User: The target is a winged helix-turn-helix domain-containing protein from Pseudomonas.

Target sequence: MNKKKADQTANHNHSPCHSTSAFAQRARILERLREGPADTLSLRCDLSVLMPAPRVLELKQRGFDIETHRISTIDENGTVHHGVALYVLREVAK

Starting antibody Fv, numbered sequentially along each chain: VH: QVQLVQSGAEVKKPGASVKVSCKAFGYTFTDGSIHWVRQAPGQGLEWVGWIDAGDGDTNYAQKFQGRVTMTRDTSISTAYMELSRLRSDDTAVYYCARSKRRSGIFDIWGQGTMVTVSS VL: DIQMTQSPSSVSASVGDRVTIACRASESVNWKLNWYQQRPGKAPQLLIYAAFILQSGVPSRFSGSGSGTDFTLTINSLQPEDFATYYCQQYFSYPFTFGGGTKLEIK

In silico complex, binder last:
């Protein structure tokens, strides 16, 4: 019996998934990180962000307090990936 | 100032139903989900299910499917869990807990509601 | 369902000690693992999410580690207020499940 994935963002439709502008990609990433941590694989697969690292760097440069951590994770095919970025948005009181 | 406040203790007979309320304060209720978690006396924690406060969608643990109904009233920022056909092993403290948008991270918990089912 | 097994079920320790609590999942939950503290008569409180990220306001003496199936909560320099039961919880797949708890008693 296949277990159902609980990750809510896996079923989140939409967007203009065809929008490739850096602005649109940063907006999708930021919205997702406000819901909790996300790894690079999920940003590519679920949000259609081909190169998450540059987009996250741009968000950091724009003042968002995003931590980058390195983890191992399992993709949708069961393959283990090592050294994957996990991004965490911190709320900054200022 | 963010908090969840639950309704008071309930004593029920087997076969009855109970409806527990969970009122949210200090945050935008429709931006998150409310989960229900129960704890039998002296026992651990058991997830019952969630309701998305924004769209009303629900997900119930299979063991409760058919006996539990979760609803919410956005005008008063309140979630409800109703459990029917009660039996003695439903005796527990029932907690509501908030998460952001269907995540499984329970960052704010209500104080709990004791539900006692006895014949 | 993913079963979460905690060990030990209870531990006695002194103020100032380092305590380690283990949590094992019956199958991989990746990094989607939380830790909660429950003081007697109180609701649980979130300590750690995503295996190692401290919740805001949680003292730095708490830390989490692990991924996949094996996870650890560590309390450095145990304080009297740390007397509680600790639960792990996975949120990788439905139904969300908790470990059986570890009761920490202060000598």
């Amino acid at each position: 019996m296949n277990k159902k994935k609980a990750d809510q963002t896996a079923n989140h439709n939409h967007s203009p998934c065809h929008s490739t502008s850096a602005f649109a990609q940063r907006a999708r990433i930021l919205e997702r990180l406000r819901e909790g941590p996300a790894d690079t694989l999920s940003l590519r697969c679920d949000l259609s962000v081909l190169m998450p690292a540059p987009r996250v760097l741009e968000l950091k440069q724009r003042g968002f307090d995003i931590e980058t951590h390195r983890i191992s994770t399992i993709d949708e095919n069961g393959t283990v990936h090592h050294g994957v970025a996990l991004y965490v948005l911190r709320e900054v009181a200022k | 100032q963010v908090q969840l406040v639950q309704s008071g203790a309930e004593v029920k007979k087997p076969g009855a139903s109970v409806k527990v309320s969970c009122k949210a304060f200090g945050y935008t209720f429709t931006d998150g989900s409310i989960h229900w978690v129960r704890q039998a006396p002296g026992q651990g924690l058991e997830w019952v299910g969630w309701i998305d406060a924004g769209d009303g969608d629900t997900n119930y643990a299979q063991k409760f499917q058919g006996r539990v109904t979760m609803t919410r009233d956005t005008s008063i920022s309140t979630a409800y869990m109703e459990l029917s056909r009660l039996r003695s092993d439903d005796t527990a403290v029932y907690y509501c807990a908030r998460s952001k948008r269907r995540s499984g991270i329970f960052d704010i918990w209500g104080q709990g509601t004791m539900v006692t089912v006895s014949s | 369902d993913i079963q979460m097994t905690q060990s030990p079920s209870s531990v006695s320790a002194s103020v100032g000690d380092r305590v380690t609590i283990a949590c094992r999942a019956s199958e991989s939950v990746n990094w989607k693992l939380n830790w909660y503290q429950q003081r007697p008569g109180k609701a649980p409180q979130l300590l750690i999410y995503a295996a190692f990220i401290l919740q805001s306001g949680v003292p730095s003496r708490f830390s989490g580690s692990g991924s996949g199936t094996d996870f650890t909560l560590t309390i450095n320099s145990l304080q009297p207020e740390d007397f509680a039961t600790y639960y792990c919880q996975q949120y990788f797949s439905y139904p969300f499940t908790f470990g059986g708890g570890t009761k920490l008693e202060i000598k």

All structures and binding changes here are computed predictions, not laboratory measurements.

What happens with tyrosines in place of light-chain Trp31 and Phe96?

Advisor: Trp31 lies against target Pro37, Ile71 and Leu86 and hydrogen-bonds to Asp39, while Phe96 meets target Ala6. The modelled interaction holds steady, so the starting design stays. Tyr31 loses Pro37 but keeps the other partners, and Tyr96 still meets Ala6, suggesting that the new rings do similar work.

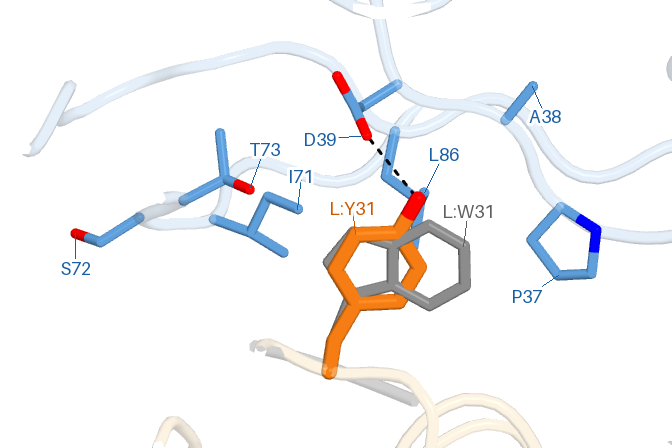
Tyrosine (orange) in place of light-chain Trp31 (gray), with target residues in blue, including Pro37, Asp39, Ile71 and Leu86. These views use one predicted model apiece and draw its polar contacts as dashes; the description keeps to bonds found in a majority of the models.

User: And aspartate in place of light-chain Glu27?

Advisor: Glu27 has no lasting contact with the target. The modelled interaction is essentially unchanged, and the substitution is dropped. The shorter acid finds no partner either.

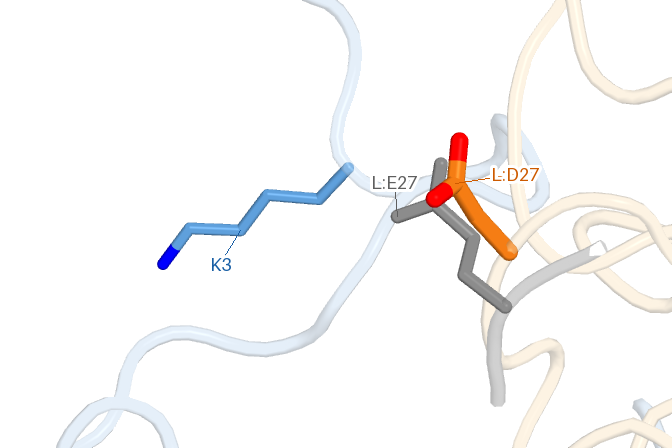
Aspartate in place of light-chain Glu27, near target Lys3.

User: What about arginine in place of heavy-chain Lys100, with asparagine in place of light-chain Ser28?

Advisor: Lys100 rests against target Glu35 and forms a salt bridge with Glu91; Ser28 grazes target Ile74. The modelled interaction gets stronger, making this mutant the best design so far. Arg100 keeps both acidic partners, and Asn28 sits more fully against Ile74. The closer fit may help, but neither substitution can be credited alone.

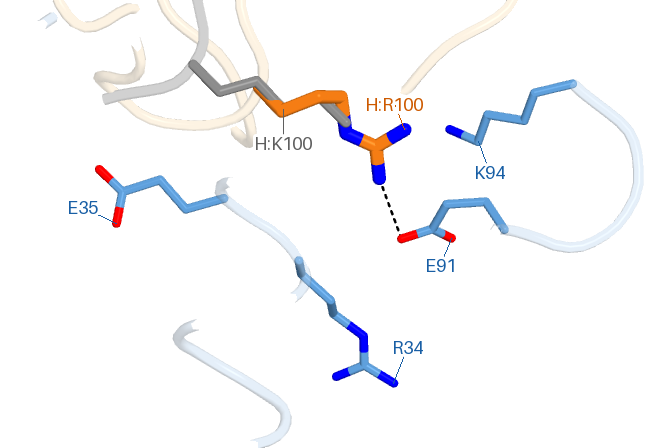
Arginine in place of heavy-chain Lys100, near target Arg34, Glu35, Glu91 and Lys94.

User: On that design, how about lysine in place of light-chain Tyr49 and histidine in place of light-chain Phe92?

Advisor: Tyr49, a framework residue, touches target Pro37 and hydrogen-bonds to Arg90; Phe92 has no stable partner here. The modelled interaction stays level, so neither is kept. Lys49 loses both contacts and puts a positive charge near Arg90, while His92 makes a backbone hydrogen bond with target Ala6 and light-chain Lys32 settles against target Asp7. Losses and gains may cancel.

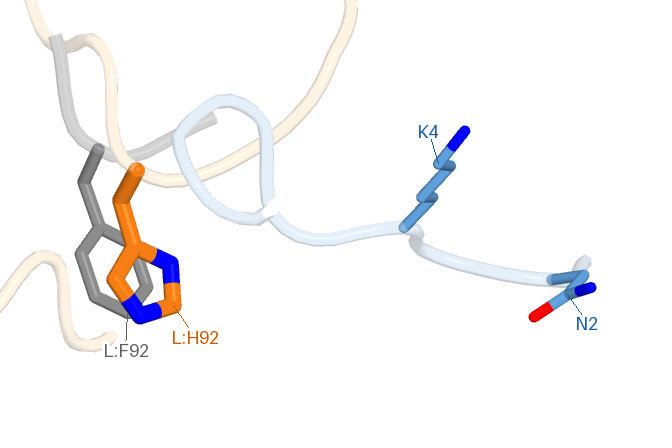
Histidine in place of light-chain Phe92, near target Asn2 and Lys4.

User: What of aspartate in place of heavy-chain Arg102, plus glutamine in place of light-chain Phe92?

Advisor: Neither original residue engages the target consistently. The modelled interaction gets much weaker, and the pair is discarded. The antibody shifts position, with Asp102 against target Glu35 and Gln92 lacking a stable partner. Repulsion between the acids is plausible, though the two substitutions' effects cannot be separated.

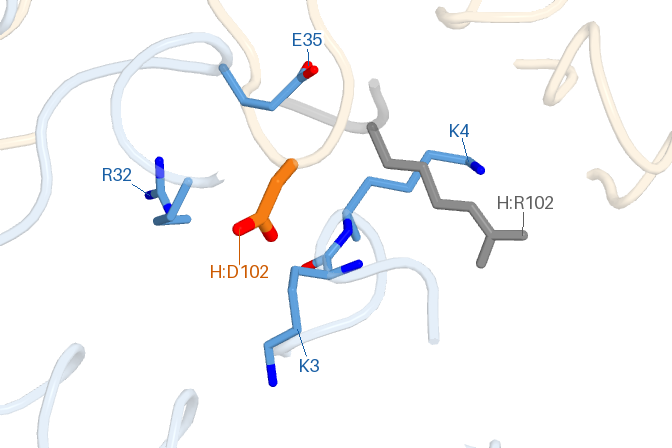
Aspartate in place of heavy-chain Arg102, with the earlier binder overlaid on the new pose, near target Lys3, Lys4, Arg32 and Glu35.

User: And tyrosine in place of heavy-chain Asp52?

Advisor: Asp52, in CDR-H2, makes no persistent target contact. The modelled interaction strengthens, and this becomes the best design so far. Tyr52 makes none either, but heavy-chain Arg102 and Ser103 gain backbone hydrogen bonds to target Glu35. The effect may be indirect, through the positioning of CDR-H3.

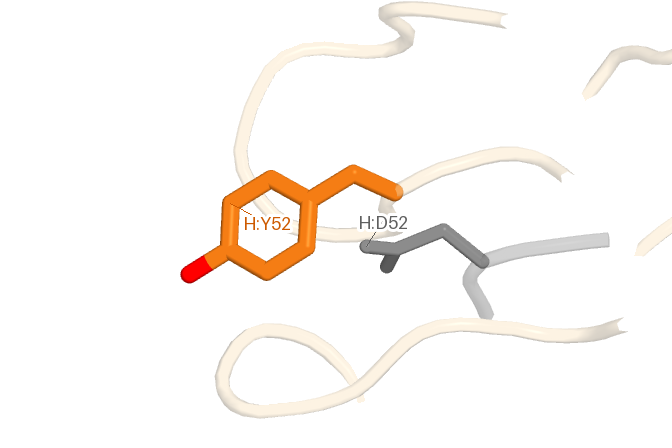
Tyrosine in place of heavy-chain Asp52, with no target residue close enough to draw.

User: What does tyrosine in place of light-chain Trp31 do by itself?

Advisor: Trp31 still meets target Pro37, Asp39, Ile71 and Leu86. There is little change in the modelled interaction, so tryptophan stays. Tyrosine again preserves the Asp39 hydrogen bond and the packing against Ile71 and Leu86, which apparently suffices.

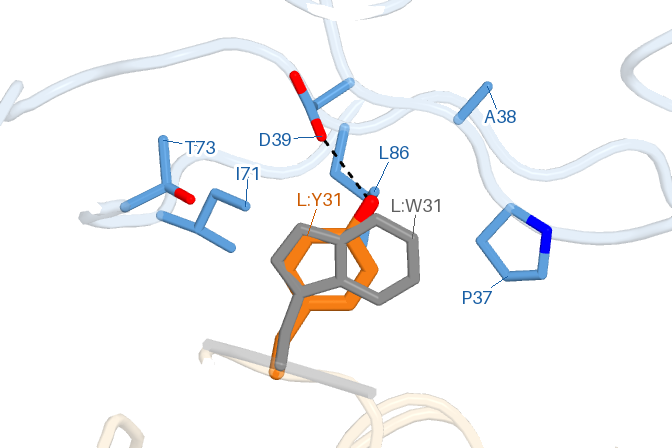
Tyrosine in place of light-chain Trp31, near target Pro37, Asp39, Ile71 and Leu86.

User: How about glutamate in place of heavy-chain Ser103, with arginine in place of light-chain Lys32?

Advisor: Ser103 touches target Glu35 and bonds to it through the backbone; Lys32 forms a salt bridge with target Asp7. This mutant's modelled interaction is far weaker, so it is set aside. Glu103 pairs with target Arg32 but approaches the acidic Asp7, while the new light-chain arginine keeps the Asp7 bridge but nears target Arg32. Both backbone bonds to Glu35 disappear, as does a contact between light-chain Phe92 and target Lys5. Like charges and lost bonds probably contribute, with neither substitution singled out.

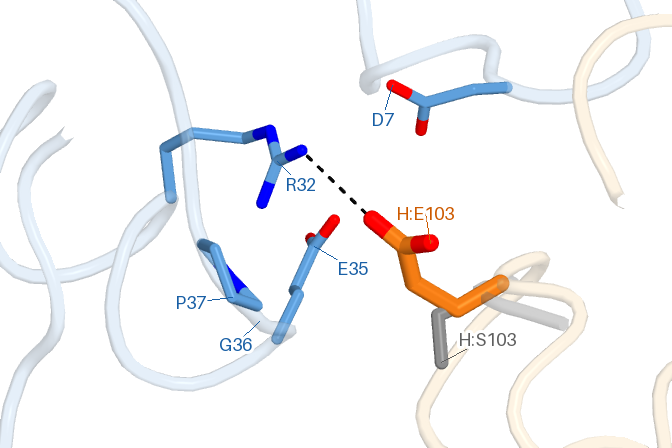
Glutamate in place of heavy-chain Ser103, near target Asp7, Arg32 and Glu35.

User: And threonine in place of heavy-chain Asp107, with arginine in place of light-chain Gln55?

Advisor: Both original residues lack a regular target partner. The modelled interaction hardly moves, and neither substitution carries forward. The new residues also lack partners, and heavy-chain Arg102 loses its backbone bond to target Glu35 at no evident cost.

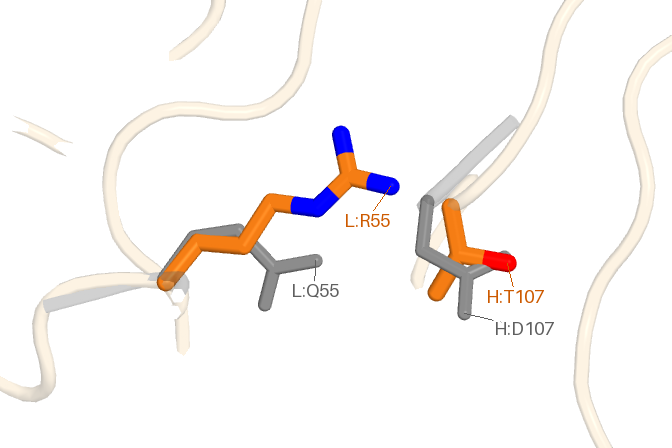
Threonine in place of heavy-chain Asp107 and arginine in place of light-chain Gln55, with no target residue near enough to show.

User: What about tyrosine in place of light-chain Phe96 alone?

Advisor: Phe96, in CDR-L3, rests against target Ala6. The modelled interaction is about the same, so phenylalanine remains. Tyr96 loses that contact, and others to target Lys5, Asp7 and Glu35 lapse elsewhere. The contacts do not explain why this is tolerated.

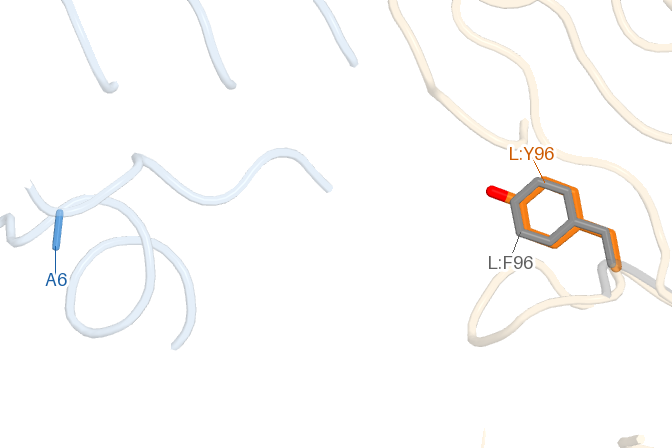
Tyrosine in place of light-chain Phe96, near target Ala6.

User: And tryptophan in place of light-chain Tyr91?

Advisor: Tyr91 only brushes target Ala6. The modelled interaction weakens sharply, and tyrosine is retained. Trp91 just skims Ala6 and Asp7. Heavy-chain Arg100 gains bonds to target Arg34 and Glu91, but heavy-chain Arg102 and Ser103 lose their hold on Glu35. The bulkier ring may displace CDR-H3.

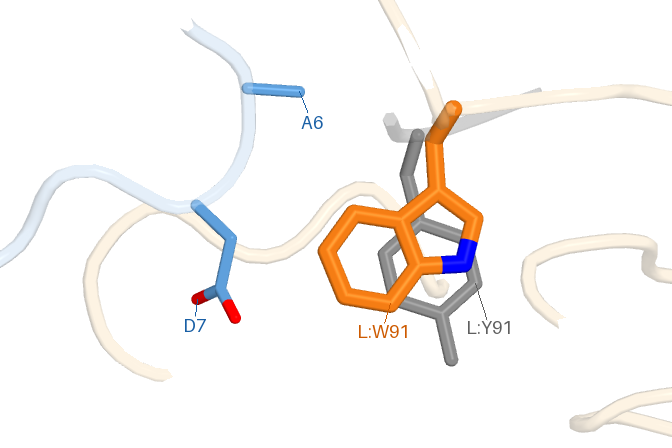
Tryptophan in place of light-chain Tyr91, near target Ala6 and Asp7.

User: What happens with serine in place of light-chain Asn30?

Advisor: Asn30, in CDR-L1, lies against target Thr73 and hydrogen-bonds to it and to the Ile74 backbone. The modelled interaction gets weaker, so asparagine stays. Serine keeps only the Thr73 bond. Light-chain Phe92 trades target Lys5 for Ile74, and the salt bridge to target Asp7 breaks. Asparagine's longer amide probably spans two points on this strand that a hydroxyl cannot.

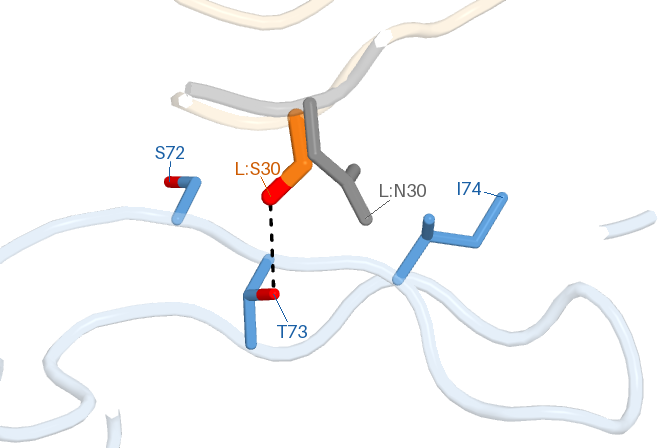
Serine in place of light-chain Asn30, near target Ser72, Thr73 and Ile74.

User: How about valine in place of light-chain Trp31 and arginine in place of light-chain Lys32?

Advisor: Trp31 covers target Pro37, Ile71 and Leu86 and bonds to Asp39; Lys32 pairs with target Asp7. The modelled interaction remains comparable, and the pair is not adopted. Valine touches only Ile71, while the arginine keeps the Asp7 bridge but approaches the positive target residues Lys5 and Arg32. Why so much lost packing costs so little is unclear from the contacts.

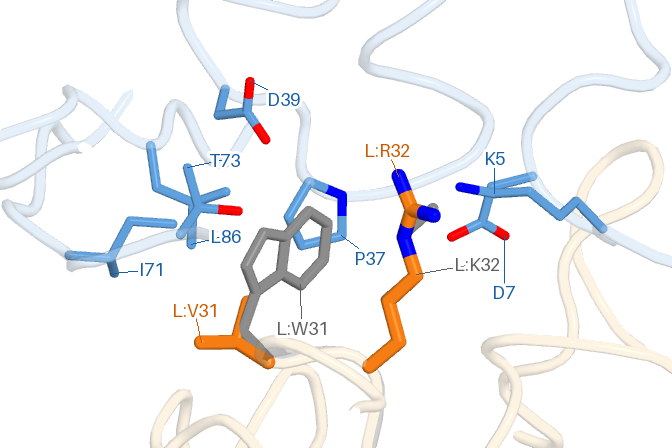
Valine and arginine in place of light-chain Trp31 and Lys32, near target Lys5, Asp7, Pro37, Asp39, Ile71 and Leu86.

User: And glycine in place of heavy-chain Ser103?

Advisor: Ser103 sits against target Glu35 and makes a backbone hydrogen bond to it. A stronger modelled interaction makes this mutant the best design so far. Glycine scarcely reaches Glu35, but heavy-chain Arg101 now lies against target Arg34 despite their like charges. A smaller, more flexible residue may let the loop settle better.

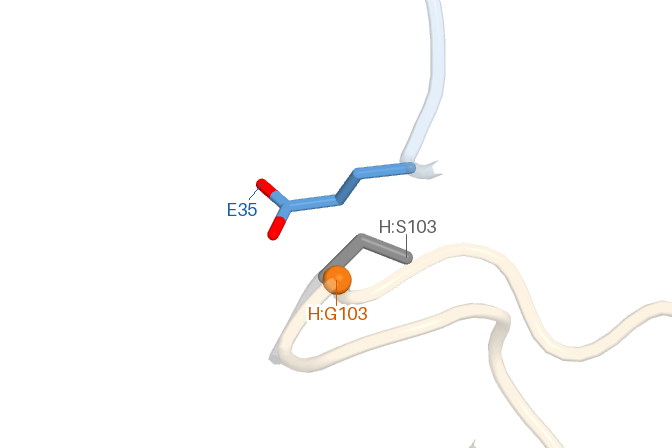
Glycine in place of heavy-chain Ser103, near target Glu35.

User: What about isoleucine in place of heavy-chain Arg100?

Advisor: Arg100 leans against target Glu35. The modelled interaction comes out weaker, so arginine is kept. Isoleucine touches target Arg34 and Glu35, but heavy-chain Arg101 loses its packing against Arg34, and light-chain Tyr49 its bond to target Arg90. A long, positive side chain probably suits the nearby acid better than a branched hydrocarbon.

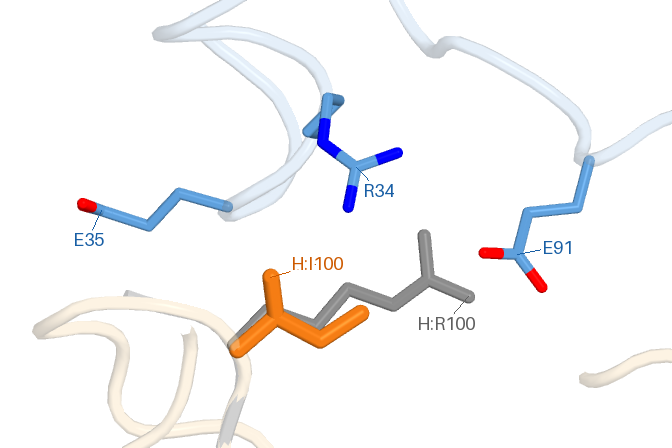
Isoleucine in place of heavy-chain Arg100, with the earlier binder overlaid on the new pose, near target Arg34, Glu35 and Glu91.

User: Which design is best overall, and what does this target want?

Advisor: The best design is: VH: QVQLVQSGAEVKKPGASVKVSCKAFGYTFTDGSIHWVRQAPGQGLEWVGWIYAGDGDTNYAQKFQGRVTMTRDTSISTAYMELSRLRSDDTAVYYCARSRRRGGIFDIWGQGTMVTVSS VL: DIQMTQSPSSVSASVGDRVTIACRASENVNWKLNWYQQRPGKAPQLLIYAAFILQSGVPSRFSGSGSGTDFTLTINSLQPEDFATYYCQQYFSYPFTFGGGTKLEIK

It has tyrosine in place of heavy-chain Asp52, arginine in place of heavy-chain Lys100, glycine in place of heavy-chain Ser103 and asparagine in place of light-chain Ser28. Its modelled interaction is much stronger than the starting design's, and its interface is predicted with confidence.

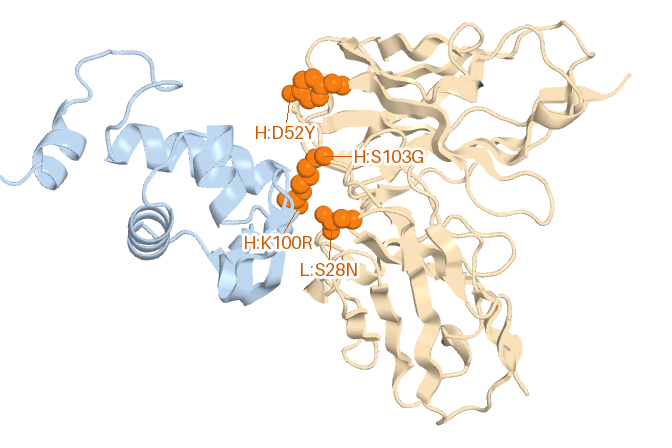
The whole final complex, with the target pale blue, the binder pale orange and side chains that differ from the start as orange spheres.

The predictions favor a positive CDR-H3 facing the target's helix. Heavy-chain Arg100, Arg101 and the Arg102 backbone meet target Glu35, and Arg101 also forms a salt bridge with Glu31. Heavy-chain Gly103 and Tyr52 seem to help indirectly.

In the light chain, they favor amides at positions 28 and 30 beside target Thr73 and Ile74, with clearer evidence for Asn30. Light-chain Trp31, Tyr49, Ala50, Phe52 and Ile53 supply largely hydrophobic cover for target Pro37, His69, Ile71, Leu86 and Val88, although position 31 tolerates smaller residues.

They disfavor tryptophan at light-chain 91, serine at light-chain 30 and isoleucine at heavy-chain 100. Acids at heavy-chain 102 or 103 also look worth avoiding, though each appears only alongside another substitution.